# Side-chain preferences on a helical face of KhpA

A lone tyrosine is the only aromatic residue in the site considered here, a helical face of the bacterial RNA-binding protein KhpA. Nearby lies a stretch of aliphatic side chains, with a leucine and a lysine at the far edge. A 71-residue minibinder covers this face with its second and third helices.

The target sequence is: MKELVEYIAQSLVDHPDQVRVTEEISDDQIKFRLSVAPEDLGKVIGVGGQVIHSIRNVVQAGGLKENKRVQIEAVKGGSDLVSN

The starting binder is: SGEIVALLKELKEDPLLRPIGELLEEVFEDIIDDGEVDGDPEDEVERESAAFLRAAQFLYAVVHAAKARNQ

Co-folded model of the target and the binder:
């Protein structure tokens, strides 16, 4: 499912090299955090959230198999000053 | 369900879109498996299939347009 989110985001953005997806799995949910360049944030969210909601809806079907709710959050990257 | 199969076939025929088609097919197979055991899950399978189909069709259109712009 992480690869699906990455592929879609990389296809839509101007800076695909800055696309990062992490997944955080808990007892009852899977949270995807999609990091994109700041100028690309609107492209992965879409008008009225159509794109990000569509991404969530396709990965949610995979979460049903694991009995987990899927959440997805788009965040700004590129201003990251983390030295690690 | 025939619409989902047609969509997946179309995605697999395009080398640029094939990876998304393969990933979506894995998720679609999970929906089918959940509904294959007959009982009362027919409504849930239909709802999940409809939500999946609408989202997959939209993402296909957006990704296809983005890739056509690049080449």
């Amino acid at each position: 499912m992480k690869e699906l989110v990455e592929y879609i985001a990389q296809s839509l953005v101007d800076h695909p090299d800055q696309v990062r997806v992490t997944e955080e799995i808990s007892d009852d949910q899977i949270k995807f955090r999609l990091s994109v360049a700041p100028e690309d944030l609107g492209k992965v969210i879409g008008v009225g959230g159509q794109v990000i909601h569509s991404i969530r809806n396709v990965v949610q079907a995979g979460g049903l198999k694991e009995n987990k709710r899927v959440q997805i959050e788009a965040v700004k990257g590129g201003s990251d000053l983390v030295s690690n | 369900s025939g619409e989902i199969v047609a969509l997946l076939k179309e995605l697999k025929e395009d080398p640029l879109l094939r990876p998304i088609g393969e990933l979506l097919e894995e998720v679609f197979e999970d929906i089918i498996d959940d509904g294959e055991v007959d009982g009362d899950p027919e409504d849930e399978v239909e709802r999940e299939s409809a939500a999946f189909l609408r989202a997959a069709q939209f993402l296909y259109a957006v990704v296809h347009a983005a890739k056509a712009r690049n080449q």

All structures and effects described here come from computational prediction, and none from measurement. Each variant is built on the best design so far, called the reference, and compared with it. Substitutions always refer to the binder.

## The central face and its borders

The first variant combines A51H and A56F in helix 3, where the alanines only graze target N57 and V58, respectively. Against KhpA, the pair makes for a worse predicted binder and is set aside. The variant cannot be placed reliably on the target. Two bulky rings may crowd the interface, but their effects cannot be separated.

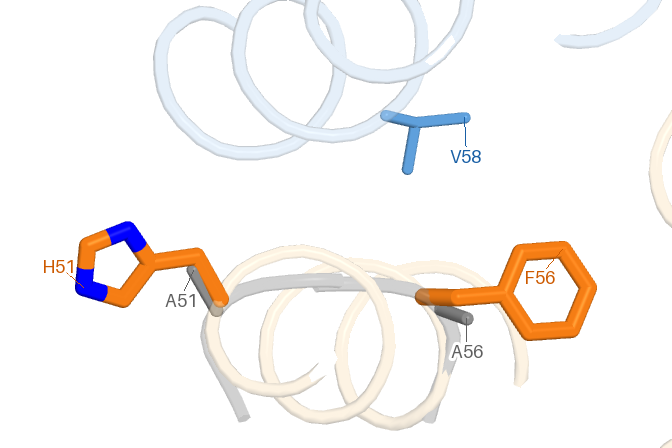
A51H and A56F are shown with target V58, with old side chains in gray, new ones in orange and the target in blue. Throughout, dashed lines are the polar contacts of just the one model drawn; some don't hold up in repeat predictions, and the text doesn't count them.

D34A replaces a helix 2 aspartate that has no consistent contact with the target. Placed in the reference, it shifts predicted binding favorably and is carried forward. The alanine rests against target L64, suggesting that a small nonpolar group suits this leucine better than a carboxylate does.

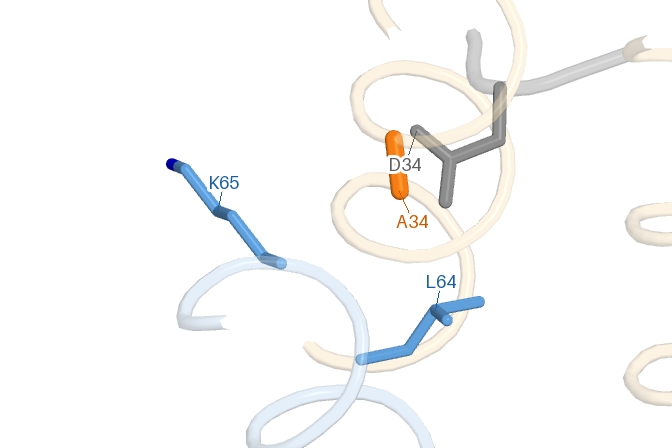
D34A is shown with target L64 and K65.

V63L lengthens a helix 3 side chain that lies against target S11. Compared with the reference, this binder shows essentially no change in computed affinity, so valine stays. Leucine also reaches target L12, but the hydrogen bonds from binder K67 and the binder L16 backbone to target Y7 disappear, as does the contact of binder A34 with target L64. Gain and losses may cancel.

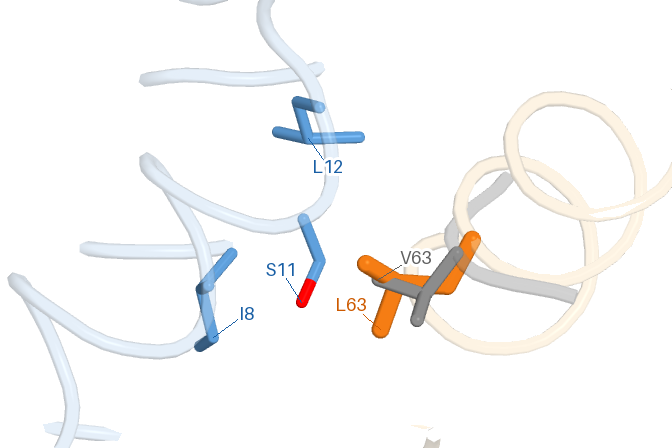
V63L is shown with target I8, S11 and L12.

F58T removes a helix 3 ring that covers target Q50 and V51. The substitution can be regarded as neutral for predicted binding and is not retained. Threonine meets target Q50 and S54, polar neighbors that plausibly accept a small hydroxyl-bearing residue as readily as a ring.

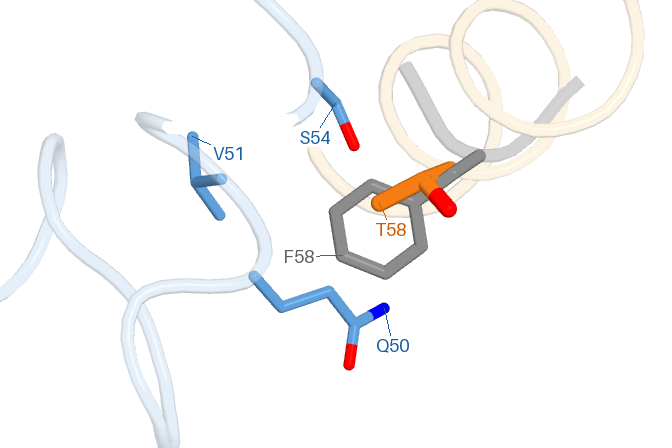
F58T is shown with target Q50, V51 and S54.

F52Y adds a hydroxyl to the helix 3 phenylalanine that presses against target V58. It appears to leave modelled affinity far lower, and phenylalanine is kept. No dependable arrangement of the complex emerges. One possibility is that the hydroxyl would be buried in a tight nonpolar space without a hydrogen-bond partner.

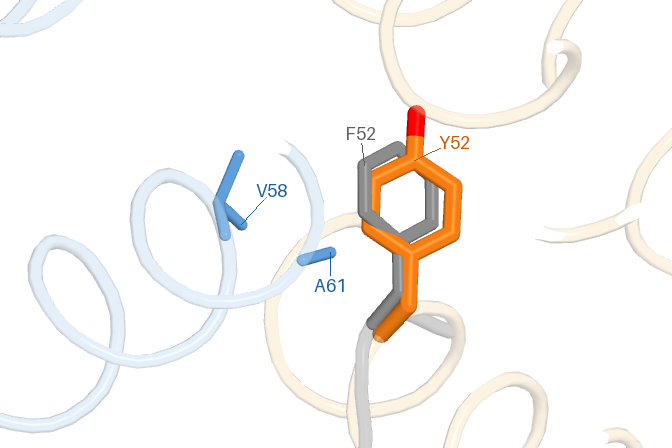
F52Y is shown with target V58 and A61.

The next variant carries I20K, L23H and D30K in helix 2 and E48S in helix 3. In the reference, binder I20 touches target Y7 and I8, and binder L23 touches target E3, L4 and Y7. Binder D30 meets target G62 and forms a salt bridge with target K65, while binder E48 leans on target L64. The predicted effect on binding is strongly unfavorable, and all four are discarded. Without a reliable complex, blame cannot be assigned, although polar groups on a nonpolar patch and a lysine facing target K65 are both plausible costs.

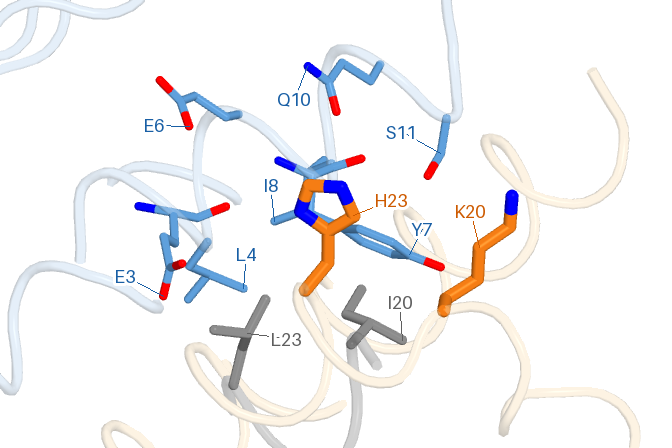
I20K and L23H are laid onto the reference pose, with target residues including E3, L4, Y7 and I8.

A55G removes a helix 3 methyl group that contacts target S54. It makes for a better predicted binder and enters the reference. Glycine only brushes target S54, N57 and V58, while binder A51 now settles against target N57. Losing the methyl may let the helices approach more closely.

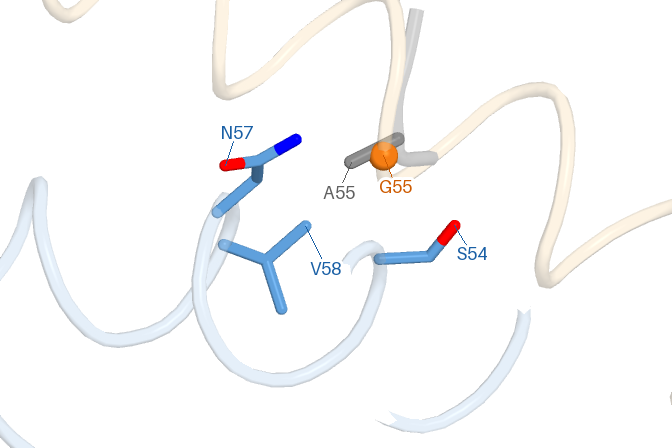
A55G is shown with target S54, N57 and V58.

## The connecting loop and the nonpolar middle

D40V alters the loop between helices 2 and 3, where the aspartate scarcely reaches target L64. Introduced into the reference, it shifts predicted binding strongly for the better and is retained. Valine packs against target L64, and binder A34 gains contact with target K65. As at binder position 34, the likely benefit is a nonpolar partner for the leucine in place of a charge.

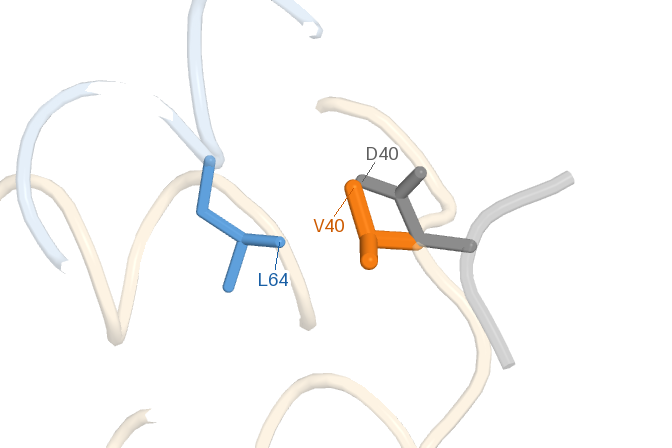
D40V is shown with target L64.

L23V in helix 2 is combined with F58W, L59R and A66L in helix 3. Binder L23 contacts target E3, L4 and Y7; binder F58 covers target Q50, V51 and S54; binder L59 sits among target I8, S54, I55 and V58; and binder A66 meets target L12. Relative to the reference, the variant shows a large loss of predicted affinity and is dropped. Its position on the target is unresolved. Burying arginine among largely aliphatic residues is a likely cause, though it is not tested alone.

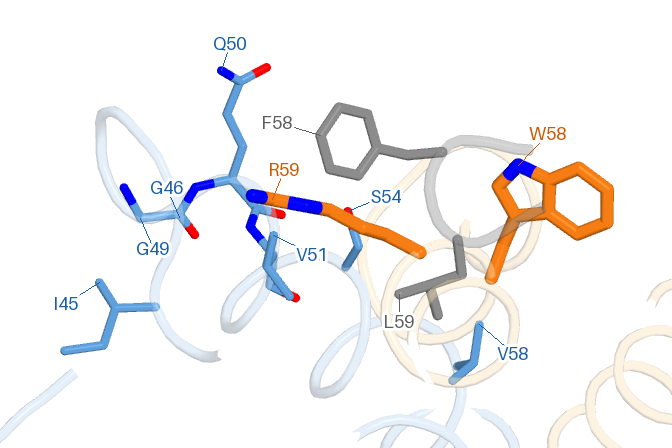
F58W and L59R are laid onto the reference pose, with target residues including Q50, V51, S54 and V58.

V27Y enlarges a helix 2 residue that lightly touches target M1, L4, V58, A61 and G62. It is best viewed as neutral for modelled binding, and valine remains. Tyrosine hydrogen-bonds to the backbone of target M1 and contacts target M1, L4, V59, A61 and G62. Binder I31 and D38 gain contacts too, but binder D30 and D33 lose packing against target K65, and the D33 salt bridge breaks, perhaps offsetting the gains.

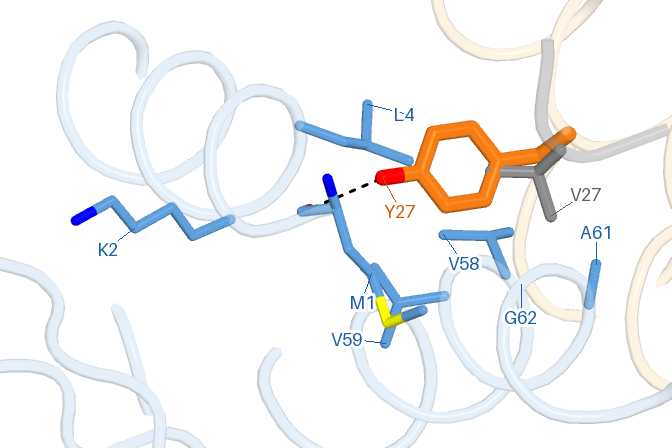
V27Y is shown with target residues including M1, L4, V59, A61 and G62.

L59F places a ring where the helix 3 leucine nestles among target I8, S54, I55 and V58. Predicted affinity comes out far lower, so leucine stays. Phenylalanine keeps those neighbors and adds target V51, so lost contacts do not explain the result. The ring may simply be the wrong size or shape for the space.

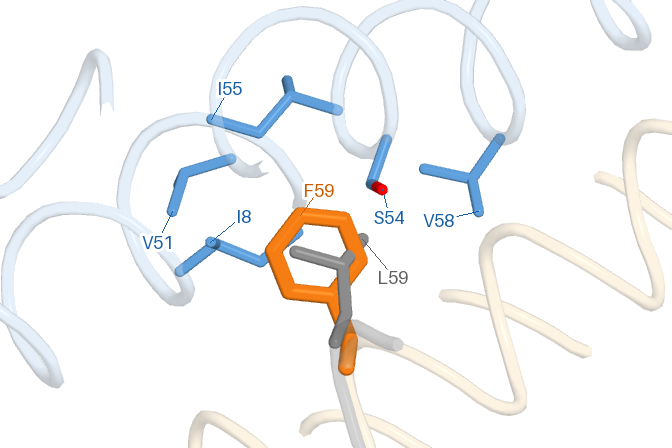
L59F is shown with target I8, V51, S54, I55 and V58.

## Along helix 2 and its surroundings

I20L and D30G are made together in helix 2. The isoleucine contacts target Y7 and I8, and the aspartate forms a salt bridge with target K65. Their computed effect on binding is favorable, and both are carried forward. Leucine keeps the same partners, whereas glycine gives up the salt bridge. Binder D33 and A34 also lose packing with target K65, and binder L59 with target V58. A better-fitting leucine could outweigh these losses, but neither substitution is isolated.

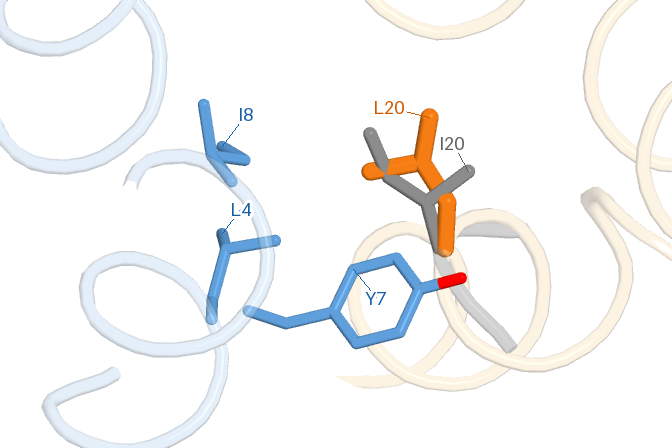
I20L is shown with target L4, Y7 and I8.

L24Y replaces a helix 2 leucine that bridges target L4 and V58. The result is a worse predicted binder, which is not kept. Tyrosine touches the same pair, but binder K67 loses its hydrogen bond to target Y7, hinting that the larger side chain displaces the binder.

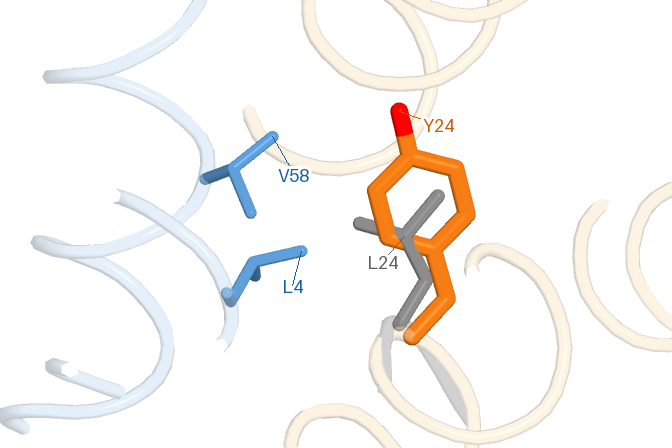
L24Y is shown with target L4 and V58.

Another variant combines L17V, G30D, E48A and A66S. Binder L17, in a loop, has no stable target contact, and binder G30 grazes target K65. In helix 3, E48 lies against target A61 and L64, and A66 against target L12. Placed in the reference, the set shifts predicted binding favorably, and all four are adopted.

Binder S66 now hydrogen-bonds to the backbone of target S11, and binder A48 keeps the glutamate's partners without its charge. Binder V17 still makes no steady contact, and the restored D30 only brushes target G62. Elsewhere, contacts form with target M1 and K65 while others with target N57, V58 and L64 lapse. The hydrogen bond and the removal of charge beside target L64 are plausible contributors, though neither can be credited alone.

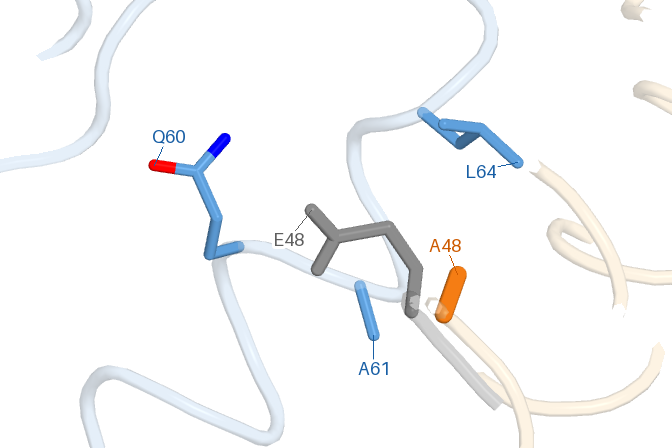
E48A is shown with target Q60, A61 and L64.

## The edge around target A61, L64 and K65

D38L replaces an aspartate at the end of helix 2 that rests against target K65. Compared with the reference, the variant shows about the same predicted affinity and is not adopted. Leucine keeps that contact, and binder D30 regains its salt bridge to the lysine, while binder A48 loses target L64. With another aspartate available, the charge at position 38 may be dispensable.

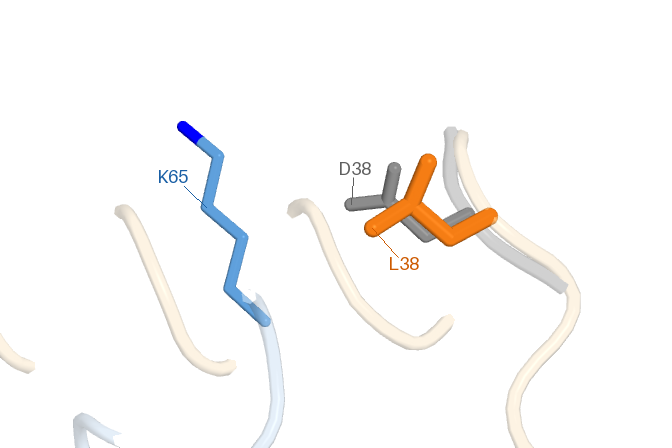
D38L is shown with target K65.

I31W puts an indole in place of the helix 2 isoleucine that touches target A61. It amounts to a large downgrade in predicted binding and is rejected. Tryptophan reaches target A61 and L64, but amid other rearrangements binder A34 loses target L64, binder D38 loses target K65 and binder V27 loses target M1. The ring probably disturbs the seating of helix 2.

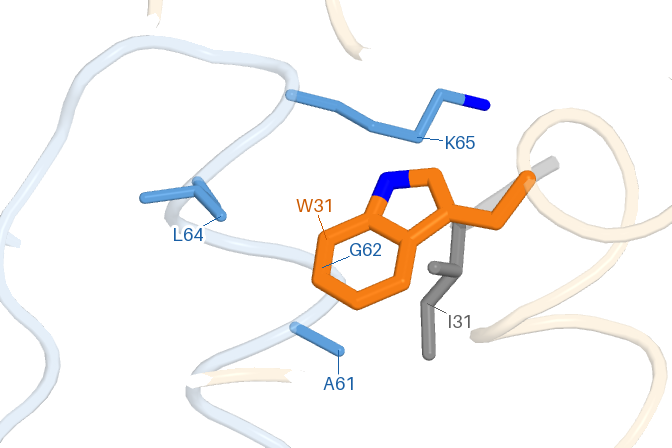
I31W is shown with target A61, G62, L64 and K65.

V17M in the loop accompanies P19D, I31M and A34Y in helix 2. Binder V17 has no regular partner, whereas the proline contacts target Y7, the isoleucine target A61, and the alanine target L64 and K65. Together they appear to leave computed affinity far lower, and the reference stands. The new residues keep those partners and binder M31 adds target L64, but binder V40 loses its hold on that leucine. Added bulk may push the valine's loop aside, although the new charge beside target Y7 could also contribute.

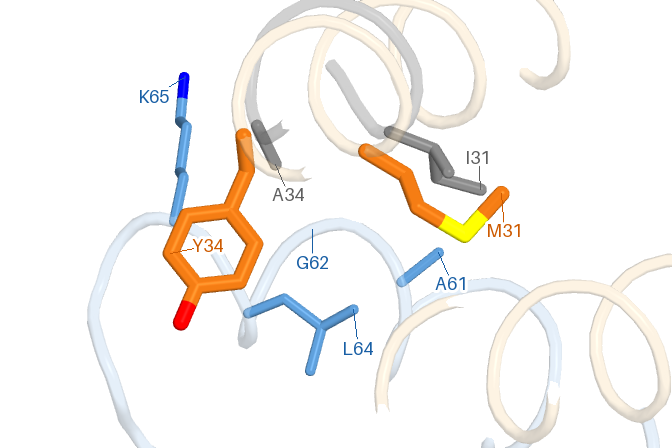
I31M and A34Y are shown with target A61, G62, L64 and K65.

I31T and V63T introduce hydroxyls where the binder touches target A61 and S11, respectively. The predicted effect on binding is unfavorable, and neither is kept. Binder T31 hydrogen-bonds to the backbone of target A61, and binder T63 adds target L12, while binder V27 loses target M1. The new interactions may not repay the cost of removing water from one or both hydroxyls.

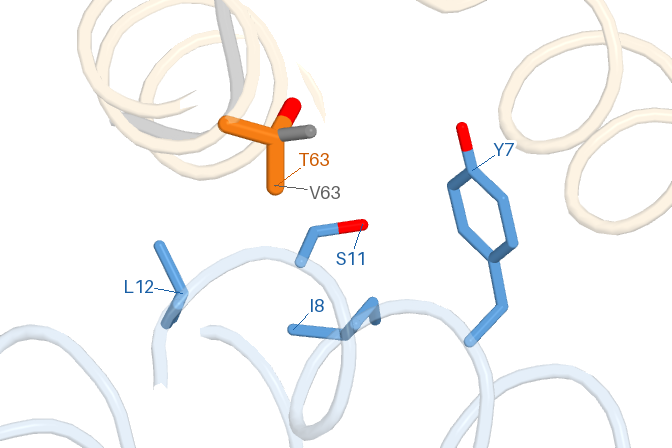
V63T is shown with target Y7, I8, S11 and L12.

D38A and A48L alter the helix 2 aspartate beside target K65 and the helix 3 alanine against target A61 and L64. The pair makes for a worse binder in the prediction and is set aside. Binder A38 hardly reaches the lysine, while binder L48 keeps both partners and extends to target Q60. Since D38L is tolerated, crowding at position 48 or lost packing at position 38 seems likelier than lost charge as the cause.

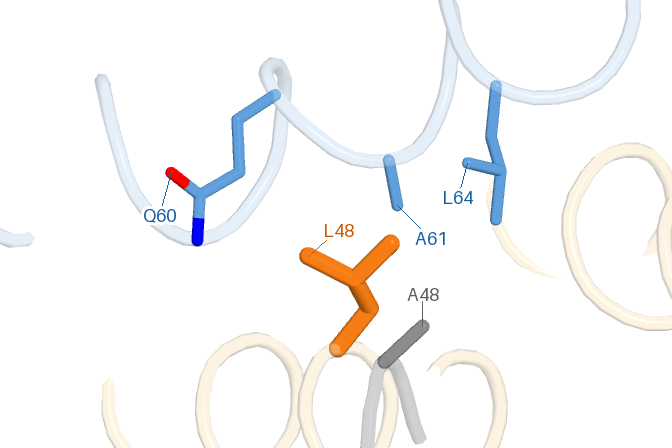
A48L is shown with target Q60, A61 and L64.

## The interface as a whole

The best design carries L17V, I20L, D34A, D40V, E48A, A55G and A66S. It is predicted to bind far better than the starting binder, and its interface is modelled with confidence.

Its sequence is: SGEIVALLKELKEDPLVRPLGELLEEVFEDIIDAGEVDGVPEDEVERASAAFLRGAQFLYAVVHASKARNQ

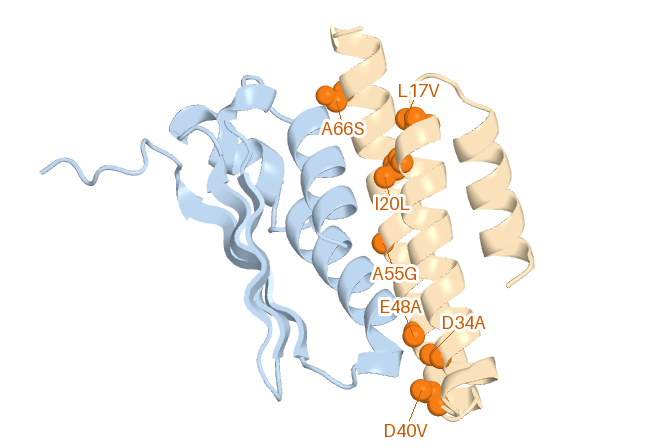
The final complex is shown with KhpA in pale blue, the binder in pale orange and the side chains that differ from the start as orange spheres.

The predictions favor a closely fitted nonpolar core, with binder L24 on target L4, binder I31 on target A61, binder F52 on target V58, and binder L59 among target I8, S54 and I55. Glycine is preferred to alanine at binder position 55. Target Y7 is covered by binder P19, L20 and L23 and hydrogen-bonded by binder K67, while binder S66 engages the nearby backbone of target S11.

Around target L64, the predictions favor compact, uncharged side chains, most clearly valine at binder position 40 and alanine at 34, with weaker evidence for alanine at 48. Binder positions 27, 38, 58 and 63 each tolerate an alternative without benefit. The predictions disfavor aromatic rings at binder positions 24, 31 and 59, an added hydroxyl at 52 and, less certainly, charges at 20 or 59. On this face, they reward side chains that fit the available space more than those that simply touch more of the target.